# Shaping a minibinder against a RelE/StbE toxin

The target is a RelE/StbE replicon stabilization toxin from Methanosarcina: MKYVRVILTPEAADAYNSLMSKAPESKQEEIILNAFLQKVELLKENVHYGQPIAKKLIPAEYKTRYGITNLFRVELPNFWRMLYTLTAGSSGIEILVLVLDIIDHKKYDRKFGYKK

The starting design is a 76-residue minibinder: MFSDEELKRFVEKLSKMSDEEARKALRKAGKKMSKRDQLRLVEQARKFAKENPEKRGFGIVNGKAAQFFADGTIEF

Predicted complex (target, then binder):
């Protein structure tokens, strides 16, 4: 039996806070924010909910900054994506879902090196 | 509906509870809080965490509990 913790890095938290601040006056940001929160609940039930990104396709930025060996992608409305990694917590019964980014399509394509 | 002092005191109270107790209290309180008051509570929780780096601030967003830490991380 494992305890699942969902933690946002400071970078992901900045994106989340921006969505949170805009949601009261913007349906678009409200929809994205609500979907993100729903996906967090799904991840607590199944940490492998996201689509795995092949190890060789993981952008070097993530490996250098966070030292990760796995990366998962979750689709959000309006072509936004949530990116997370799985790691063991400090105790042997914890699984950490570490959310690295909550980004729109343009930022996603830039990070993954897609042309144009 | 809620005063700034009431929200500040609530954040201080929540910081002394276990995570389970705090989440239960937040779920109950969230049913009575407008989205504006929830945002105000989050701001108090973030301020509390920055002022007390060894602790965490509990807030609520759209009925979901969240913890805020001095280093900028958030835990749901």
């Amino acid at each position: 039996m494992k305890y699942v913790r969902v933690i946002l890095t400071p970078e992901a938290a900045d994106a989340y806070n921006s969505l949170m601040s805009k949601a009261p006056e913007s349906k678009q940001e409200e929809i994205i924010l609500n979907a993100f929160l729903q996906k967090v609940e799904l991840l607590k039930e199944n940490v492998h909910y996201g689509q795995p990104i092949a190890k060789k396709l993981i952008p070097a930025e993530y490996k250098t900054r966070y030292g990760i060996t796995n990366l998962f992608r979750v689709e959000l409305p309006n072509f936004w994506r949530m990116l997370y990694t799985l790691t063991a917590g400090s105790s042997g019964i914890e699984i950490l879902v570490l959310v690295l980014d909550i980004i729109d399509h343009k930022k996603y394509d830039r990070k993954f090196g897609y042309k144009k | 509906m809620f005063s700034d002092e009431e929200l500040k005191r609530f954040v201080e109270k929540l910081s002394k509870m276990s995570d389970e107790e705090a989440r239960k209290a937040l779920r109950k309180a969230g049913k009575k809080m407008s989205k504006r008051d929830q945002l105000r509570l989050v701001e108090q929780a973030r301020k509390f965490a920055k002022e007390n780096p060894e602790k965490r601030g509990f807030g609520i967003v759209n009925g979901k509990a969240a913890q805020f830490f001095a280093d900028g991380t958030i835990e749901f």

The site combines a target strand, Arg5 to Leu8, with a helical face bearing Tyr16, Met20, Phe36 and Leu37. The binder's C-terminal segment pairs with the strand, while its third helix and other strands cover the face. All structures and binding effects described here come from computation, not experiment.

## The paired strand and its surroundings

Round 1 puts phenylalanine in place of Thr73, which rests on target Pro10, and isoleucine in place of Glu75, which touches target Ile7 and forms a salt bridge with target Arg5. Predicted binding is far weaker than at the start, and the variant cannot be placed reliably on the target. Phenylalanine may be too bulky beside the proline, but this round cannot separate the replacements.

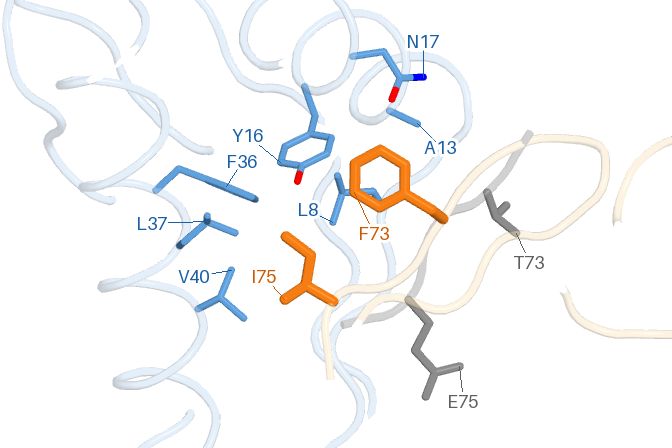
Phenylalanine 73 and isoleucine 75 (orange) over the old side chains (gray) in the earlier pose, with target residues including Leu8, Ala13 and Tyr16 (blue). These views use one predicted model apiece and draw its polar contacts as dashes; the text goes by what most predictions agree on, which may be fewer bonds.

Round 2 tries glutamate in place of Arg46 and leucine in place of Asp71; the originals graze target Asn17 and Pro10, respectively. The predicted effect is strongly negative, with no dependable binding position. Such slight contacts do not explain the loss.

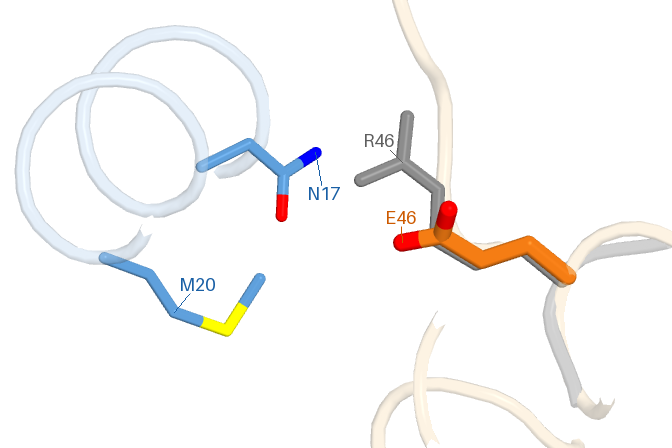
Glutamate 46 overlaid on the earlier pose, with target Asn17 and Met20.

Round 3 has tyrosine in place of Arg23, phenylalanine in place of Gly72 and tyrosine in place of Ile74. Arg23 lies near the similarly charged target Lys44, and Gly72 brushes target Pro10 and Ala13. Ile74 pairs its backbone with target Leu8 and leans on target Ala13 and Tyr16. The variant badly underperforms in silico, and its placement is uncertain. Two added rings may crowd the paired strands.

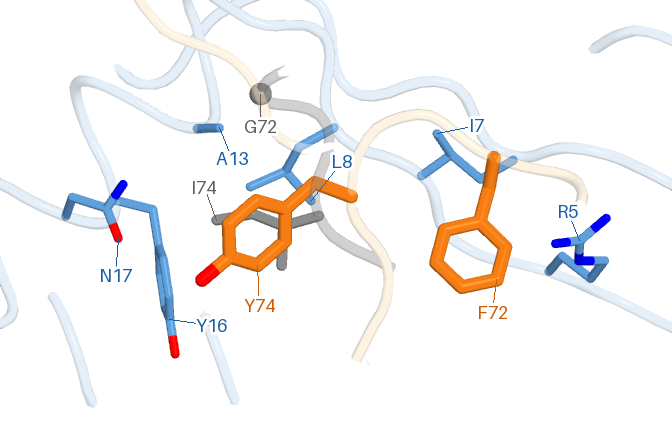
Tyrosine 74 and phenylalanine 72, with target Leu8, Ala13 and Tyr16.

Round 4 combines leucine in place of Gly72 with arginine in place of Phe76. This terminal phenylalanine hydrogen-bonds to the backbone of target Val6 and nestles among target Leu8, Tyr16, Phe36 and Leu37. The pair is predicted to be highly deleterious, and no reliable complex emerges. A charge probably suits this hydrophobic pocket poorly, although leucine may also obstruct the strand.

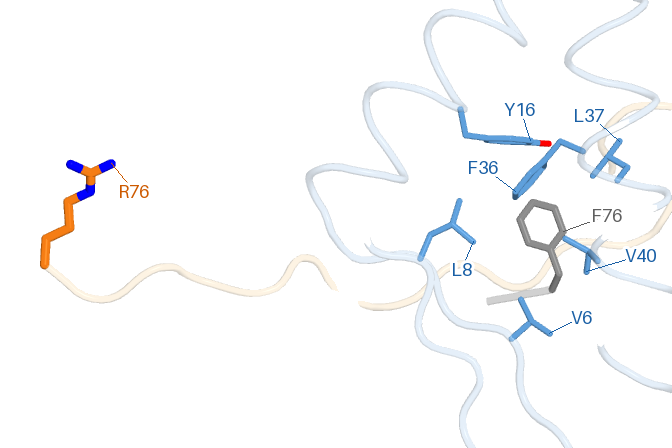
Arginine 76 overlaid on the earlier pose, with target Leu8, Tyr16, Phe36 and Leu37.

Round 5 brings alanine in place of Val61, a first-strand residue touching target Tyr16 and Met20, and tyrosine in place of the loop residue Asp71. Predicted binding is weaker, with the geometry unresolved. Either reduced hydrophobic contact or a disturbed loop could be responsible.

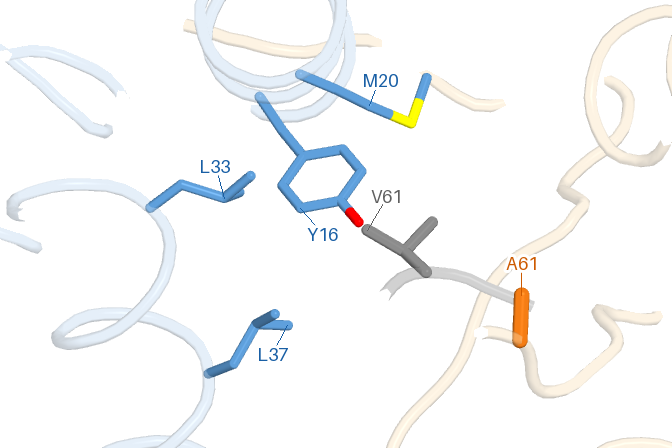
Alanine 61 overlaid on the earlier pose, with target Tyr16, Met20, Leu33 and Leu37.

Round 6 uses aspartate in place of Asn62, isoleucine in place of Asp71 and lysine in place of Glu75. From its loop, Asn62 hydrogen-bonds to target Asn34 and touches target Leu37. The combination is predicted to diminish binding sharply, leaving no trustworthy arrangement. Lysine may repel target Arg5, or the loops may suffer. The starting sequence remains the best design so far.

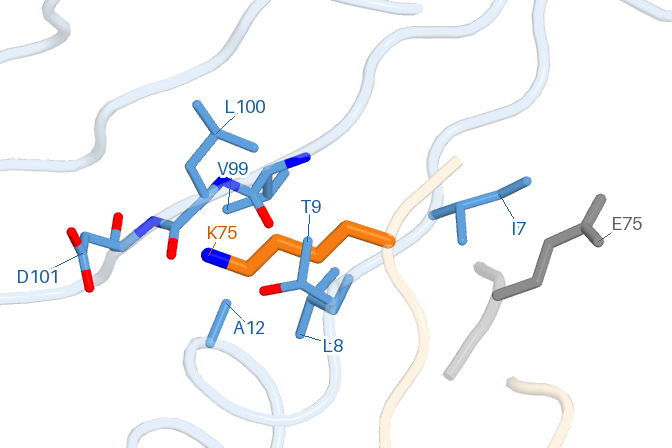
Lysine 75 overlaid on the earlier pose, with target Ile7, Leu8 and Thr9.

## The binder's helices and the interface edge

Round 7 places glutamine in place of Lys47, a third-helix residue with no lasting target contact. The predicted effect is strongly positive, and this becomes the best design so far. Glutamine makes no lasting contact either, yet binder Lys64 now reaches target Leu37, Ile74 presses against target Leu8, and the Phe76 backbone hydrogen-bonds to target Lys44. The benefit seems indirect, perhaps through altered charge or seating of the binder.

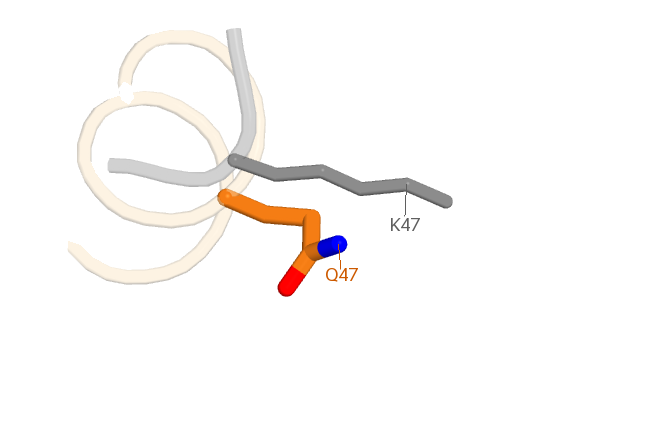
Glutamine in place of Lys47, with no target residue near enough to draw.

Round 8 tests glutamate in place of Asp19, which has no regular target partner, and serine in place of Thr73, beside target Pro10. Predicted binding falls far below that of the round 7 design. Serine only skims target Leu8, Thr9, Pro10 and Ala13. Binder Lys35 loses a salt bridge to target Glu30, Leu39 leaves target Pro24, and Arg23 parts from target Lys44. Threonine's branching may steady the strand, though neither replacement is tested alone.

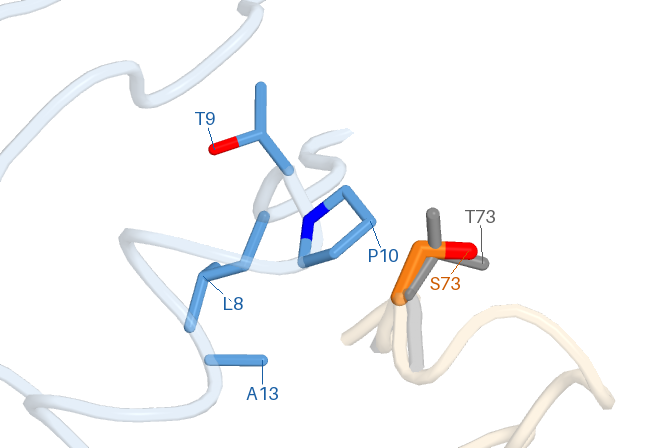
Serine 73, with target Leu8, Thr9, Pro10 and Ala13.

Round 9 introduces glutamate in place of Lys28, a second-helix residue without persistent target contact, and alanine in place of Val42, which meets target Met20 from the third helix. The variant outperforms the best design so far in silico, and both replacements are kept. Alanine still meets the methionine, while glutamate gains no partner. A closer helix fit or reduced positive charge could explain the gain.

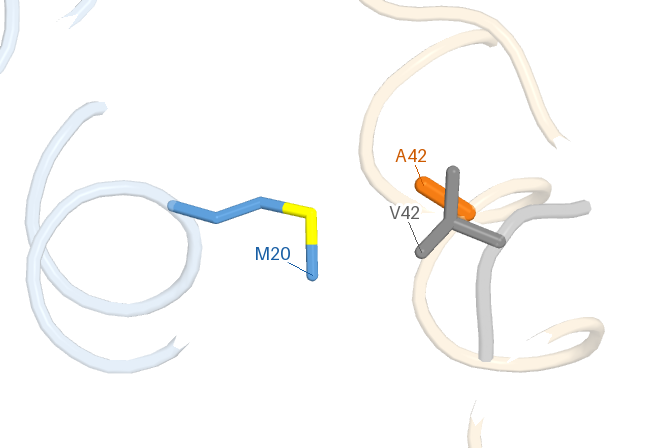
Alanine 42, with target Met20.

Round 10 puts phenylalanine in place of Lys35, the third-helix salt-bridge partner of target Glu30, and alanine in place of Gln67, a second-strand residue lacking stable target contact. The pair is predicted to boost binding and is carried forward. The ring lies against target Ala23 and Glu30, Ala67 stays unengaged, and binder Val61 loses touch with target Met20. Aromatic packing may more than repay the lost salt bridge, although alanine could contribute.

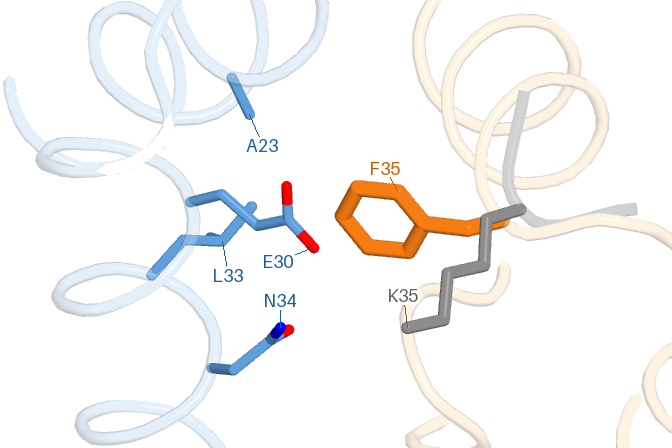
Phenylalanine 35, with target Ala23, Glu30, Leu33 and Asn34.

Round 11 changes the same helix, with glutamate in place of Arg36, which grazes target Pro24, and methionine in place of Arg46, which rests on target Asn17. Predicted binding is much weaker. Methionine touches target Asn17 and Met20, but binder Phe68 loses its contact with that Met20, and Glu36 finds no steady partner. The new packing may displace a more useful contact, or the charge reversal may be costly.

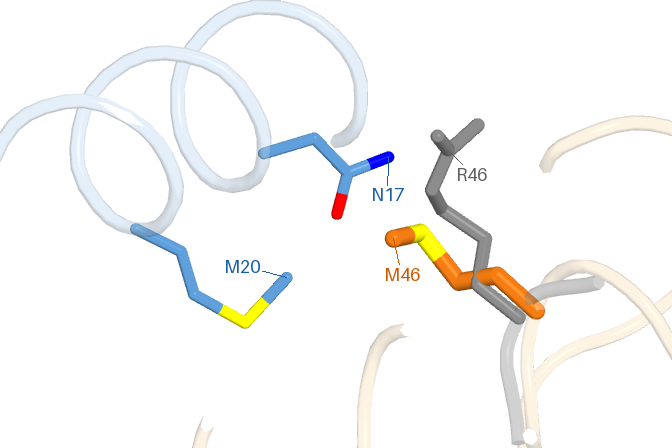
Methionine 46, with target Asn17 and Met20.

## The binder's sheet and C-terminus

Round 12 pairs valine in place of Ala42, against target Met20, with valine in place of Lys64, which lies on target Leu37 and Glu41 from the second strand. The predicted effect is negative. Both positions keep their partners, while binder Phe35 gains target Leu33, Phe68 loses target Met20, and Arg23 approaches target Lys44. Together with round 9, this suggests that position 42 favors the smaller residue.

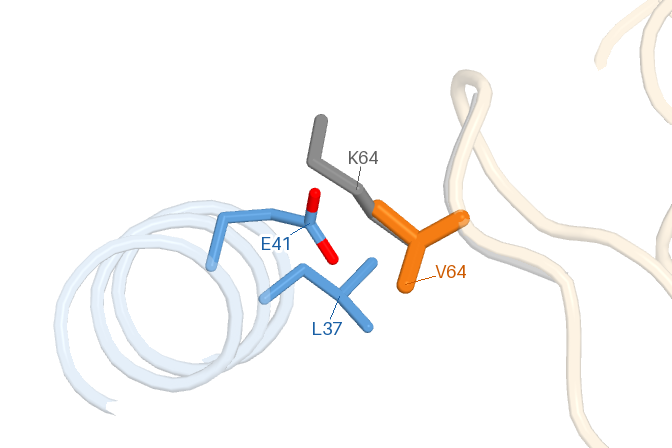
Valine 64, with target Leu37 and Glu41.

Round 13 tries histidine in place of Gly72, which skims target Thr9, Pro10 and Ala13, and tyrosine in place of Ile74, seated on target Leu8, Ala13 and Tyr16. The variant underperforms severely in silico and has no reliable placement. As in round 3, crowding is plausible.

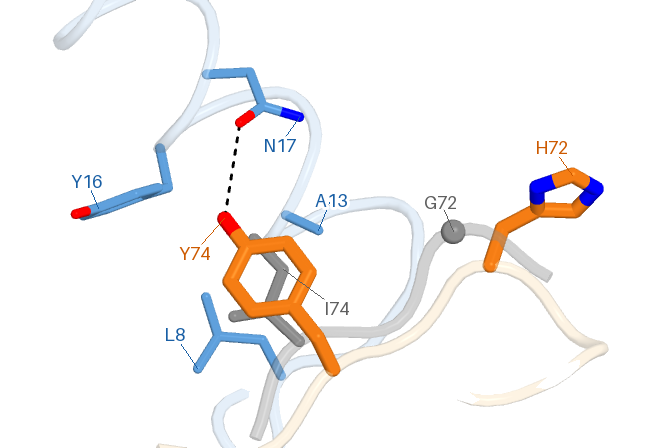
Tyrosine 74 and histidine 72, with target Leu8, Ala13, Tyr16 and Asn17.

Round 14 has phenylalanine in place of Asn62, the hydrogen-bond partner of target Asn34, and glutamine in place of Lys64, on target Leu37 and Glu41. These are predicted to be strongly deleterious, leaving the contacts undetermined. Phenylalanine's inability to form a side-chain hydrogen bond may be part of the reason.

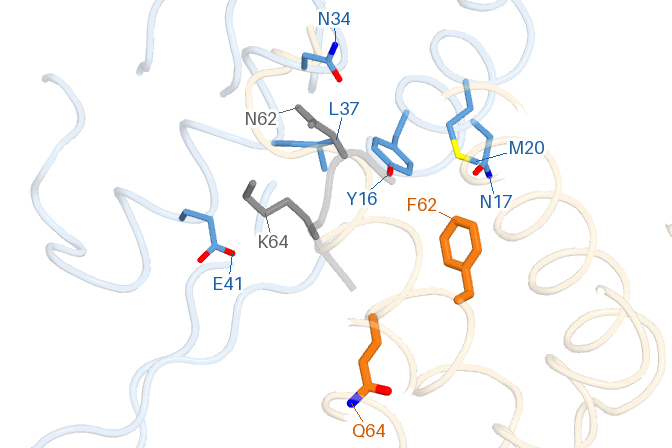
Phenylalanine 62 and glutamine 64 overlaid on the earlier pose, with target Asn34, Leu37 and Glu41.

Round 15 combines valine in place of Leu26, valine in place of Lys64 and asparagine in place of Phe69. Only Lys64 consistently touches the target, at Leu37 and Glu41. Predicted binding is stronger, and all three join the best design so far. Val64 keeps both partners, the other two gain none, and binder Arg23 again nears target Lys44. Valine suits strands and nonpolar neighbors, but it also appears in the loss of round 12, so the gain may depend on its companions.

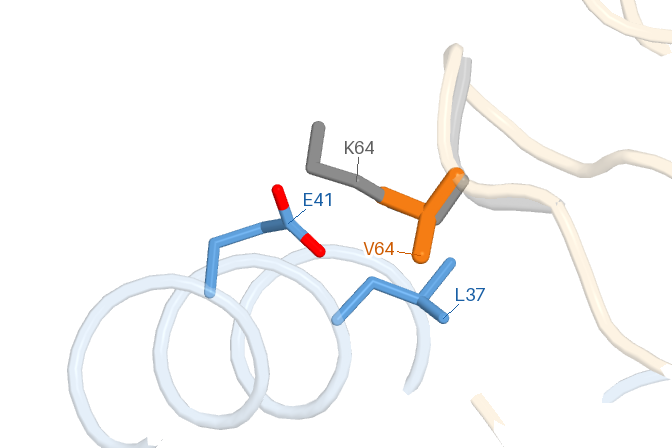
Valine in place of Lys64, with target Leu37 and Glu41.

Round 16 tests only isoleucine in place of Glu75, which bridges to target Arg5 and touches target Ile7. The replacement is predicted to be roughly neutral and is not kept. Isoleucine lies against both residues, binder Phe76 adds packing with target Val6, and Arg23 moves from target Lys44. Packing apparently offsets the lost salt bridge. This points to phenylalanine 73 as the likelier problem in round 1, although the surrounding sequence differs.

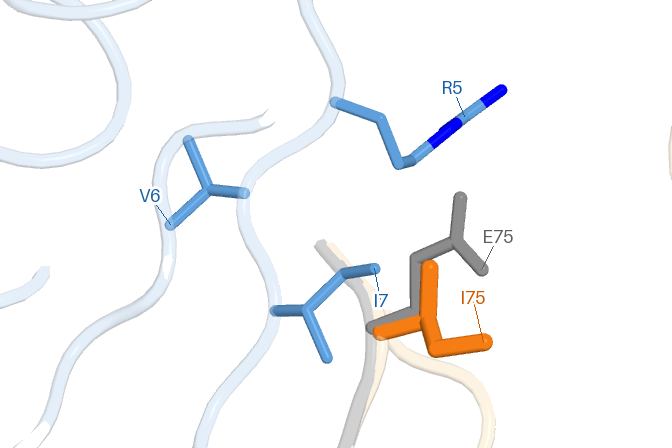
Isoleucine 75, with target Arg5, Val6 and Ile7.

Round 17 puts serine in place of Arg46, histidine in place of Phe68 and arginine in place of Phe76. The originals contact target Asn17, target Met20 and the hydrophobic pocket, which now includes target Val40. Predicted binding drops steeply, and no dependable complex forms. Arginine in the pocket is again suspect, though all three replacements could remove packing.

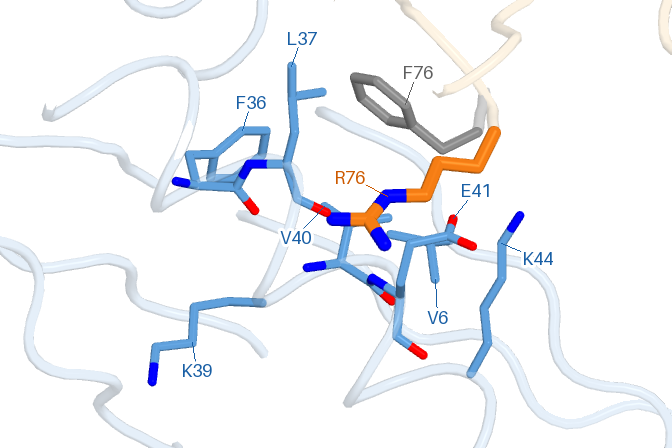
Arginine 76 overlaid on the earlier pose, with target Val6, Phe36, Leu37 and Val40.

## The whole interface

The round 15 design is the best overall and far outperforms the start in silico. It carries Val26, Glu28, Phe35, Ala42, Gln47, Val64, Ala67 and Asn69.

Its sequence is: MFSDEELKRFVEKLSKMSDEEARKAVREAGKKMSFRDQLRLAEQARQFAKENPEKRGFGIVNGVAAAFNADGTIEF

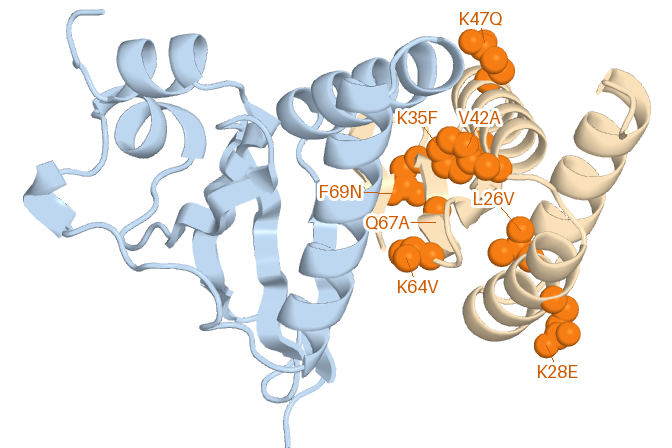
The final complex, with the target pale blue, the binder pale orange and the replaced side chains as orange spheres.

The predictions favor a binder strand that pairs with target Val6 and Leu8, with branched, nonpolar Ile74 against target Tyr16 and aromatic Phe76 in the hydrophobic pocket. Small Gly72 and branched Thr73 appear worth retaining, whereas position 75 accepts glutamate or isoleucine.

On the helical face, they favor surrounding target Met20 with binder Leu39, Phe68 and a small residue at 42. Around these, the best design has aromatic Phe35 on target Ala23 and Glu30, Arg46 on target Asn17, hydrogen-bonding Asn62 at target Asn34, and Val64 on target Leu37 and Glu41. Positions outside the contact surface also matter, as Gln47 shows.

The predictions discourage rings at positions 72 to 74, arginine at 76, hydrophobic replacements of Asp71, and loss of Arg46 or Asn62. Each warning rests on combined replacements, so the blame attached to any single position remains an inference.